# Side-chain edits in a minibinder against a STAS/SEC14 domain-containing protein

The target is a STAS/SEC14 domain-containing protein from Bacillaceae.

Target sequence: MFEVKVLDVSKKIMYIKWSGMVEPEEVREATNRITELLKGFPSSGFDVLVEMVDVTVMKQDTREELVKHQEWLKEAGMKRAAVVVEGAVAKMQLKRTAKQSNHSEEYHFNSYDEAFHFLKDEAKVHI

Starting binder sequence: SNRPLTRAERARLIRAIDRDLRRYNIDALVDFLREDAEDYEGQEAENAIIIAARLLKMGRAGIVRVTPRNRRIAEGLLRFWERRHPAWYAAARA

Predicted structure:
Amino acid sequence: MFEVKVLDVSKKIMYIKWSGMVEPEEVREATNRITELLKGFPSSGFDVLVEMVDVTVMKQDTREELVKHQEWLKEAGMKRAAVVVEGAVAKMQLKRTAKQSNHSEEYHFNSYDEAFHFLKDEAKVHI
Amino acid sequence: SNRPLTRAERARLIRAIDRDLRRYNIDALVDFLREDAEDYEGQEAENAIIIAARLLKMGRAGIVRVTPRNRRIAEGLLRFWERRHPAWYAAARA
């Protein structure tokens, strides 16, 4: 299952939530939904907050779609990804996916509040 | 770091892995390990070896269900990593 939304228009933060067993079609649908939401943004620069809730190991075809999804987000203007994730295996899987997509601005957090405050603290990043 | 886990670090990782294995889709886990098996290096290889070894141990104990297919794949991965990463394999199995 997934949810996508604009989290903060003025700070240009998108939101993605993955939950349970994620199928490849859902990754493609999430990408399409983000494409539509980005039409409302005045520029290409944005950050993403990603929440992983009860997500176990993703299947190989889902991971292949996630690599494409992350590559597309980069091309569309994604700057940073703040990812809320727990579990040793899930973190290992995400690190492999980020490496395969050449995504170097991915940051992992144990809680939503930490991830959210990281992205909202723009003065420390853009001075 | 590209050094083996300390005893304390490994014990903590094993507890986290064992908790995960009770909840995870084991077919998906085994396929994930197999897909990237040739690319693991250093501590990633050590971690992957620990995961496969814990899966087989918990499967023998009846704690998690491991199909004959998944058992054969995990055993093959351990043999492959022992040949490819002998020092990391020894560290992971210590």

All structures and binding outcomes here are computational estimates, and none has been measured.

## Serine in place of Glu35, valine in place of Glu44

Binder Glu35 hydrogen-bonds to target Gln60 and pairs with target Arg63, while binder Glu44 forms salt bridges with target Arg96 and Lys99. When both edits are applied, binding should weaken sharply. No reliable pose emerges, plausibly because two acids facing a basic surface disappear together. The starting design remains the incumbent, the best so far.

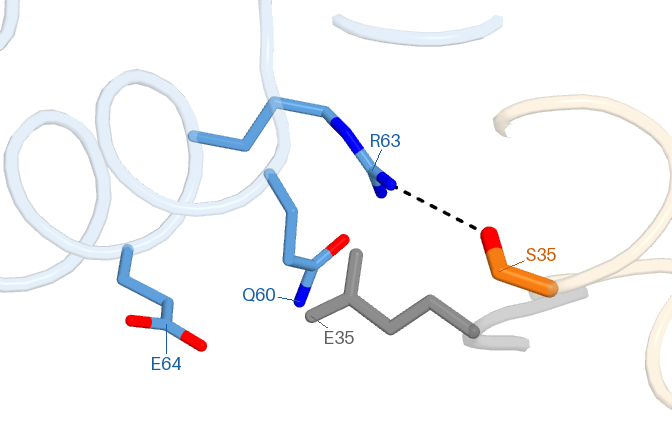
Serine (orange) in place of binder Glu35 (gray), with target Gln60, Arg63 and Glu64 (blue). Throughout, dashed lines are the polar contacts of just the one model drawn; the description keeps to bonds found in a majority of the models.

## Tyrosine in place of Phe32, asparagine in place of Glu44

Binder Phe32, in the second helix, rests against target Arg63, Met92 and Gln93; binder Glu44 reaches its basic partners from the third. The predicted effect is a steep fall in affinity. The variant cannot be placed confidently, and either a buried hydroxyl or the lost charge could be responsible.

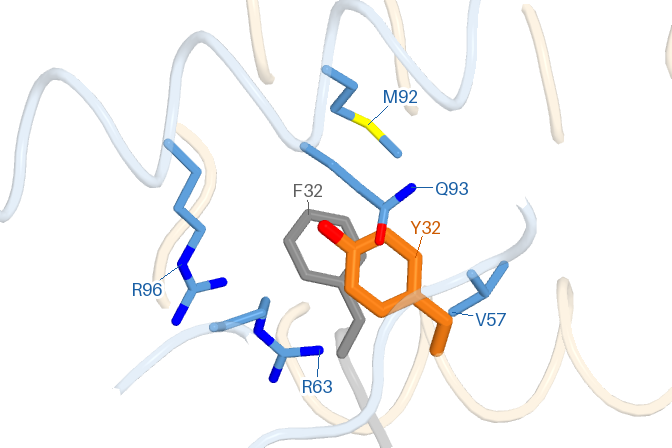
Tyrosine in place of binder Phe32, with target Val57, Arg63, Met92, Gln93 and Arg96.

## Valine in place of Leu29, aspartate in place of Tyr40

Binder Leu29, in the second helix, touches target Val89, and the binder's loop residue Tyr40 lies against target Met92 and Arg96. These edits make modelled binding little different and are not kept. Valine only grazes target Val57, while aspartate forms a salt bridge with target Arg96 that may offset lost packing.

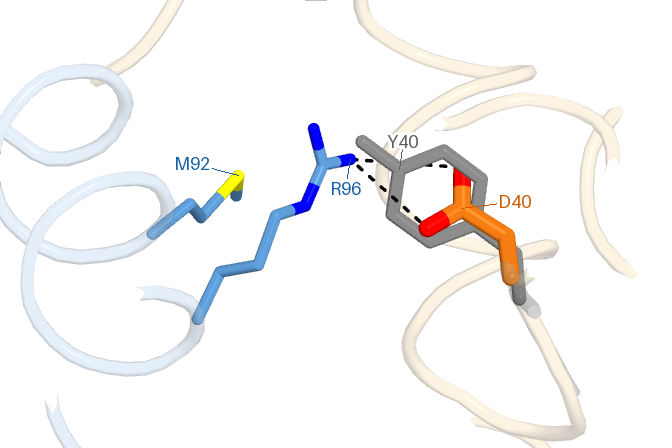
Aspartate in place of binder Tyr40, with target Met92 and Arg96.

## Phenylalanine in place of Asp20

Binder Asp20, in the first helix, hydrogen-bonds to the backbone of target Ala88 and Val89. With phenylalanine there, binding should weaken greatly. No dependable pose is found, probably because a bulky ring cannot accept hydrogen bonds at the start of a target helix and may crowd it.

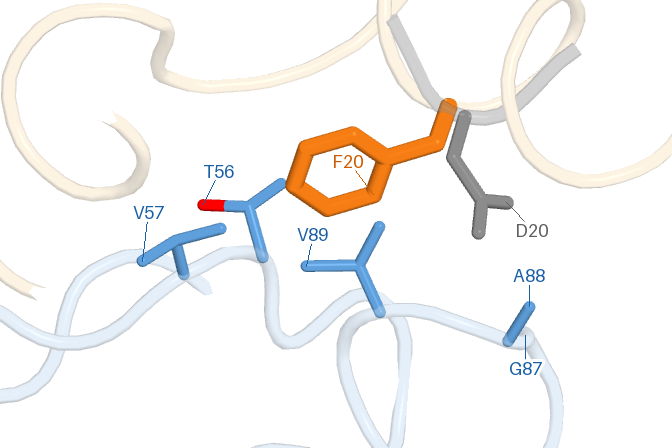
Phenylalanine in place of binder Asp20, overlaid on the earlier pose, with target Thr56, Val57, Gly87, Ala88 and Val89.

## Alanine in place of Asp39

Binder Asp39 ends the second helix and pairs with target Arg96. Alanine keeps predicted affinity about the same, and the incumbent stays. The methyl group scarcely reaches the arginine, suggesting that this bridge is dispensable while other acids engage it.

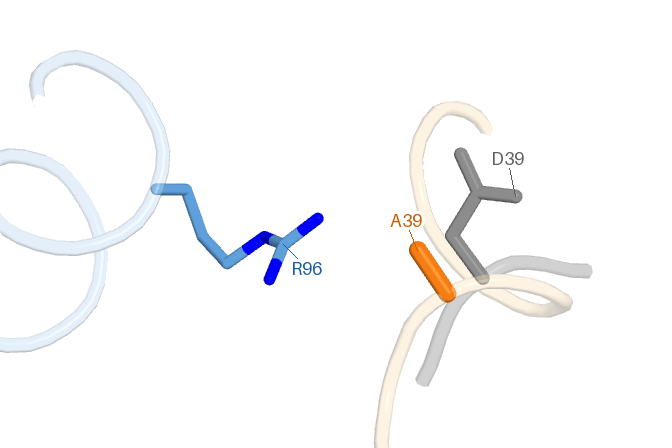
Alanine in place of binder Asp39, with target Arg96.

## Threonine in place of Ile17, methionine in place of Tyr24

Binder Ile17, in the first helix, only brushes target Ala88, while binder Tyr24, in the following loop, covers target Thr56, Val57 and Val89. The pair makes predicted binding stronger, and this variant becomes the incumbent. Threonine hydrogen-bonds to the backbone of target Ala88, which binder Asp20 no longer does, and methionine retains both valine contacts. The new bond or a more adaptable nonpolar chain could explain the gain, but neither edit is tested alone.

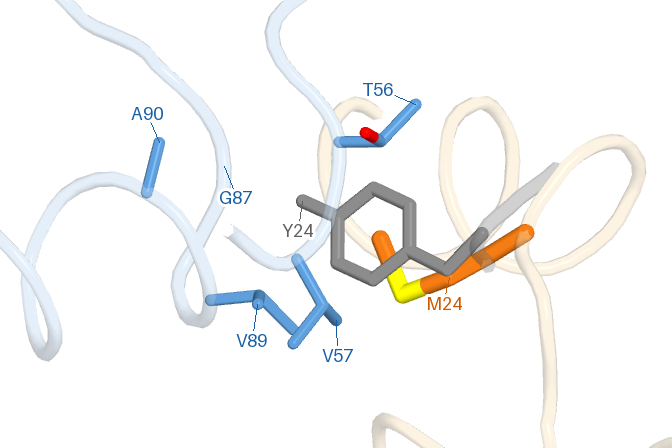
Methionine in place of binder Tyr24, with target Thr56, Val57, Gly87, Val89 and Ala90.

## Methionine in place of Leu29

Binder Leu29 now touches target Val57 and Val89. When methionine is introduced, binding is expected to weaken severely. Both contacts persist, and although binder Ala48 leaves target Met92, the contacts do not explain so large a loss.

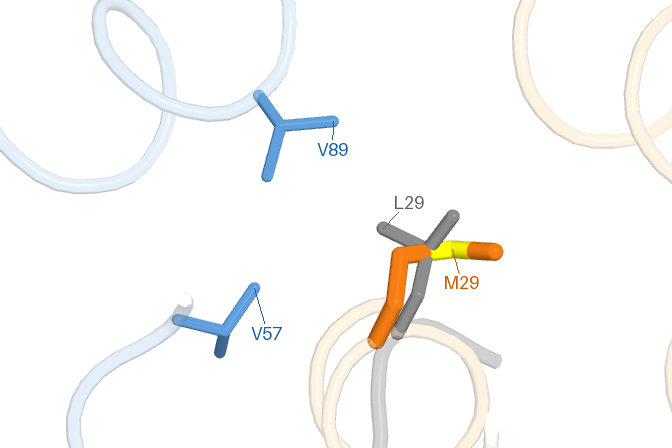
Methionine in place of binder Leu29, with target Val57 and Val89.

## Isoleucine in place of Ala28

Binder Ala28, early in the second helix, touches only target Val57. The edit raises computed affinity and is carried forward. Isoleucine also reaches target Lys59, and binder Glu35 regains a hydrogen bond to target Gln60. The larger side chain probably covers surface that alanine leaves open.

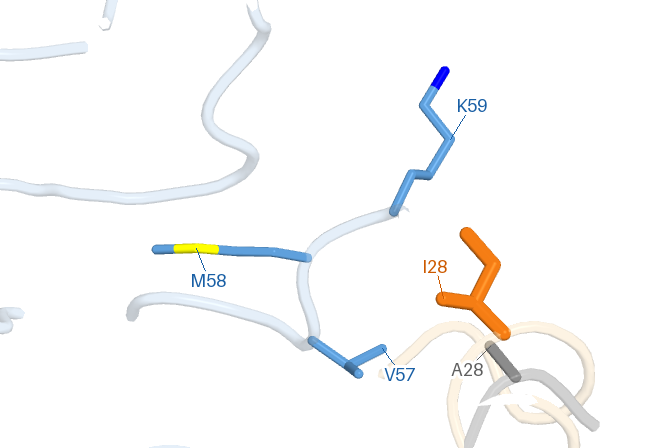
Isoleucine in place of binder Ala28, with target Val57, Met58 and Lys59.

## Phenylalanine in place of Thr17, valine in place of Leu29

Binder Thr17 bonds to the backbone of target Ala88, and binder Leu29 meets target Val89. Together the edits make predicted binding weaker. The ring lies against target Ala88 and Val89 without that hydrogen bond, while valine loses the leucine's contact. Valine was tolerated earlier in different company, which casts suspicion on the ring without isolating it.

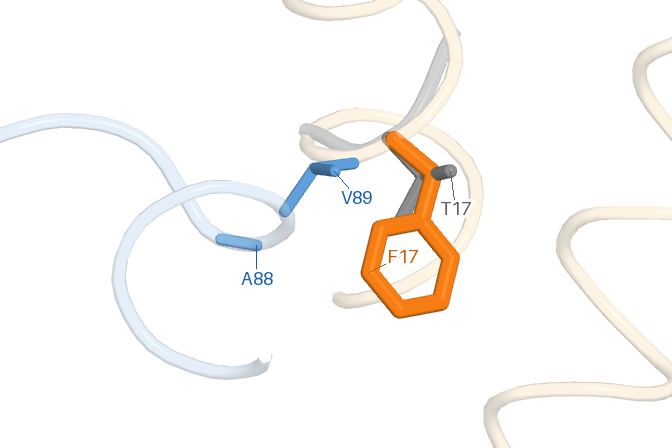
Phenylalanine in place of binder Thr17, the old binder overlaid on the new pose, with target Ala88 and Val89.

## Valine in place of Leu13

Binder Leu13, in the first helix, contacts target Gly87, Ala88 and Lys91. When it is shortened to valine, binding should weaken. Only the alanine contact survives, suggesting that leucine's reach matters.

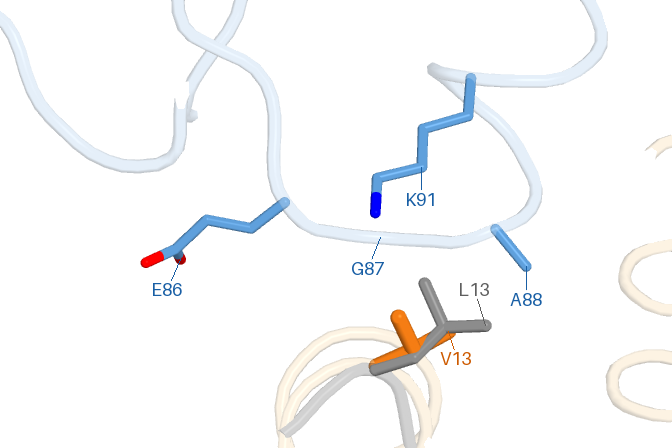
Valine in place of binder Leu13, with target Glu86, Gly87, Ala88 and Lys91.

## Glutamate in place of Asp36, arginine in place of Glu44

Both binder acids pair with target Arg96, and binder Glu44 also engages target Lys95 and Lys99. These edits lower predicted affinity drastically, leaving no trustworthy pose. Repulsion between the new arginine and this basic patch is a likely cause, though the longer acid may also fit poorly.

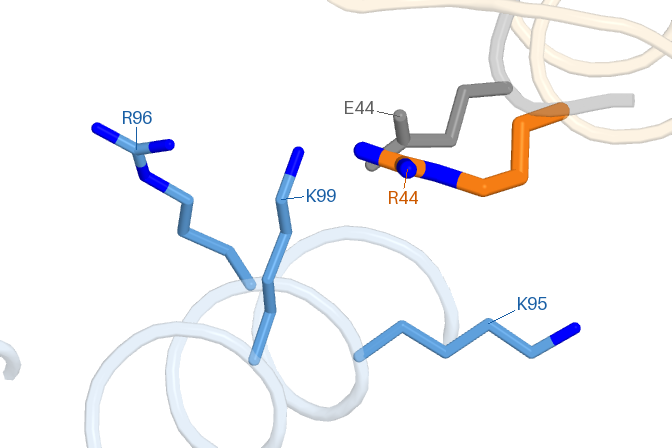
Arginine in place of binder Glu44, with target Lys95, Arg96 and Lys99.

## Asparagine in place of Leu29, proline in place of Asp36

From the second helix, binder Leu29 touches target Val89 and binder Asp36 pairs with target Arg96. The edits make modelled binding far weaker, and the pose is uncertain. Asparagine brings polarity to a nonpolar contact, and proline removes a charge and may distort the helix; either could suffice.

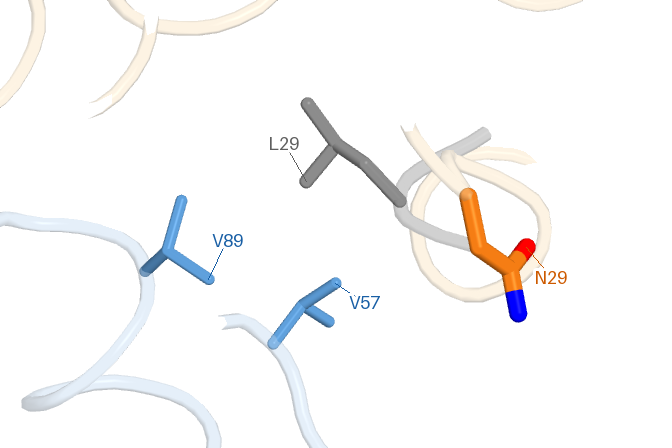
Asparagine in place of binder Leu29, overlaid on the earlier pose, with target Val57 and Val89.

## Phenylalanine in place of Tyr40

Binder Tyr40 still lies against target Met92 and Arg96. When its hydroxyl is removed, binding should strengthen, and this variant becomes the incumbent. The ring keeps both partners, binder Ile28 reaches target Met21, and binder Asp36 takes over from Glu35 in pairing with target Arg63. Phenylalanine may be cheaper to bury, although its unchanged partners offer no direct explanation.

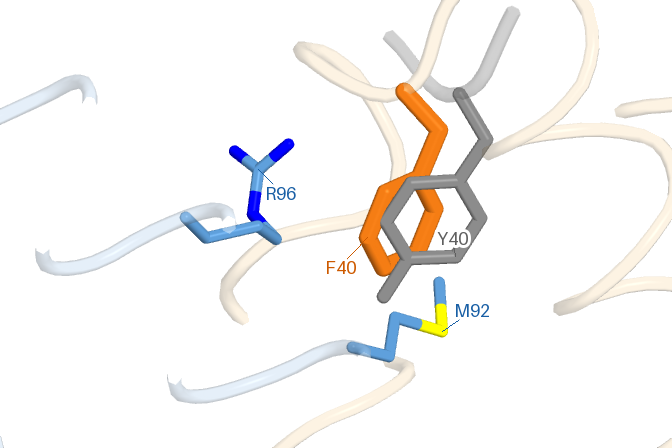
Phenylalanine in place of binder Tyr40, with target Met92 and Arg96.

## Aspartate in place of Ile28, tyrosine in place of Phe40

Binder Ile28 spans target Met21, Val57 and Lys59, and binder Phe40 covers target Met92 and Arg96. The computed effect is lower affinity. Aspartate keeps only the valine contact, while tyrosine hydrogen-bonds to the arginine. Each edit removes a residue favored on its own, so both probably contribute.

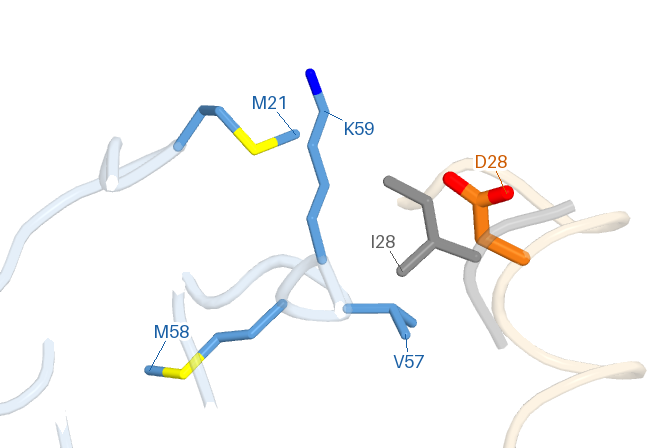
Aspartate in place of binder Ile28, with target Met21, Val57, Met58 and Lys59.

## Glutamine in place of Asp39

Binder Asp39 retains its salt bridge to target Arg96 in the incumbent. Glutamine makes predicted binding essentially no different and is not adopted. A hydrogen bond replaces the bridge, again suggesting that this charge is optional.

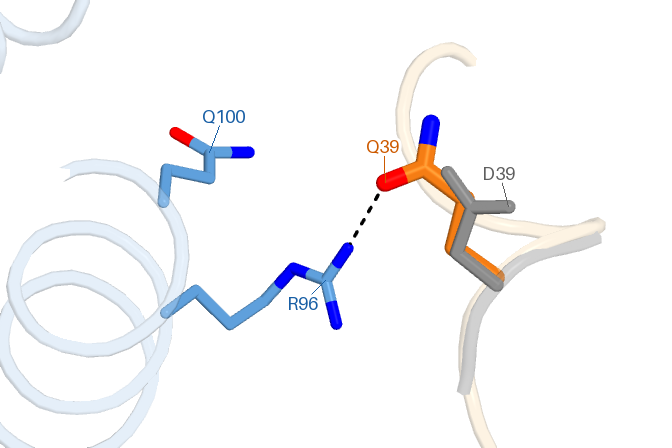
Glutamine in place of binder Asp39, with target Arg96 and Gln100.

## Aspartate in place of Phe32

Binder Phe32 sits among target Arg63, Val89, Met92, Gln93 and Arg96. When aspartate replaces it, binding should weaken greatly. The pose shifts, and the acid gains a hydrogen bond to target Gln93 and a salt bridge to target Arg96. These apparently cannot compensate for the ring's broad packing.

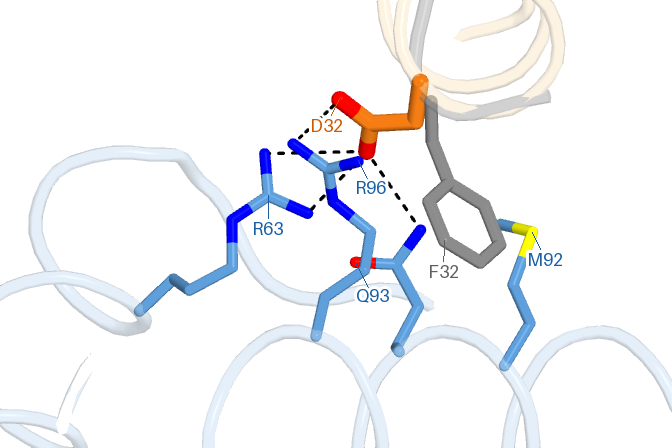
Aspartate in place of binder Phe32, the old binder overlaid on the new pose, with target Arg63, Met92, Gln93 and Arg96.

## The resulting design and the target's preferences

The best variant carries threonine in place of Ile17, methionine in place of Tyr24, isoleucine in place of Ala28 and phenylalanine in place of Tyr40. Its interface is confidently modelled, and its predicted binding is far better than the starting design's.

Final binder sequence: SNRPLTRAERARLIRATDRDLRRMNIDILVDFLREDAEDFEGQEAENAIIIAARLLKMGRAGIVRVTPRNRRIAEGLLRFWERRHPAWYAAARA

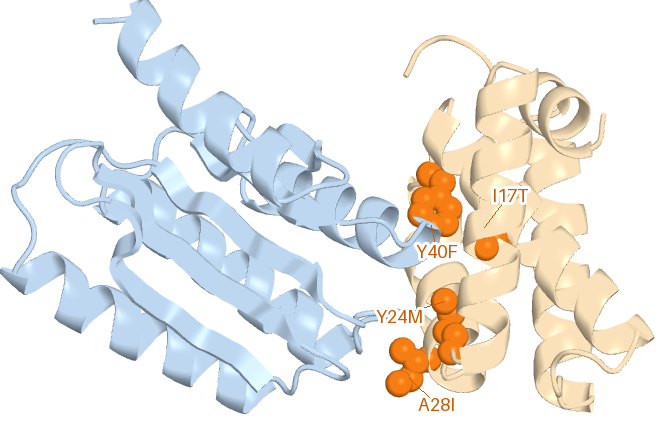
The final complex, with the target pale blue, the binder pale orange and side chains that differ from the start as orange spheres.

The predictions favor a nonpolar face over target Val57, Val89 and Met92, with phenylalanine at binder positions 32 and 40, isoleucine at 28 and leucine at 29. Near target Ala88, they favor the reach of binder Leu13 and a small polar residue such as binder Asp20. Binder Thr17 and Met24 are supported as a pair.

Opposite target Arg63, Arg96 and Lys99, the predictions favor keeping binder Glu35, Asp36 and Glu44, although these acids are edited only in combinations; binder position 39 needs no charge. They disfavor aspartate at binder position 32, methionine at 29, valine at 13 and a bulky ring at 20. Paired edits also caution against a ring at 17, an acid at 28, proline at 36 and a positive charge at 44.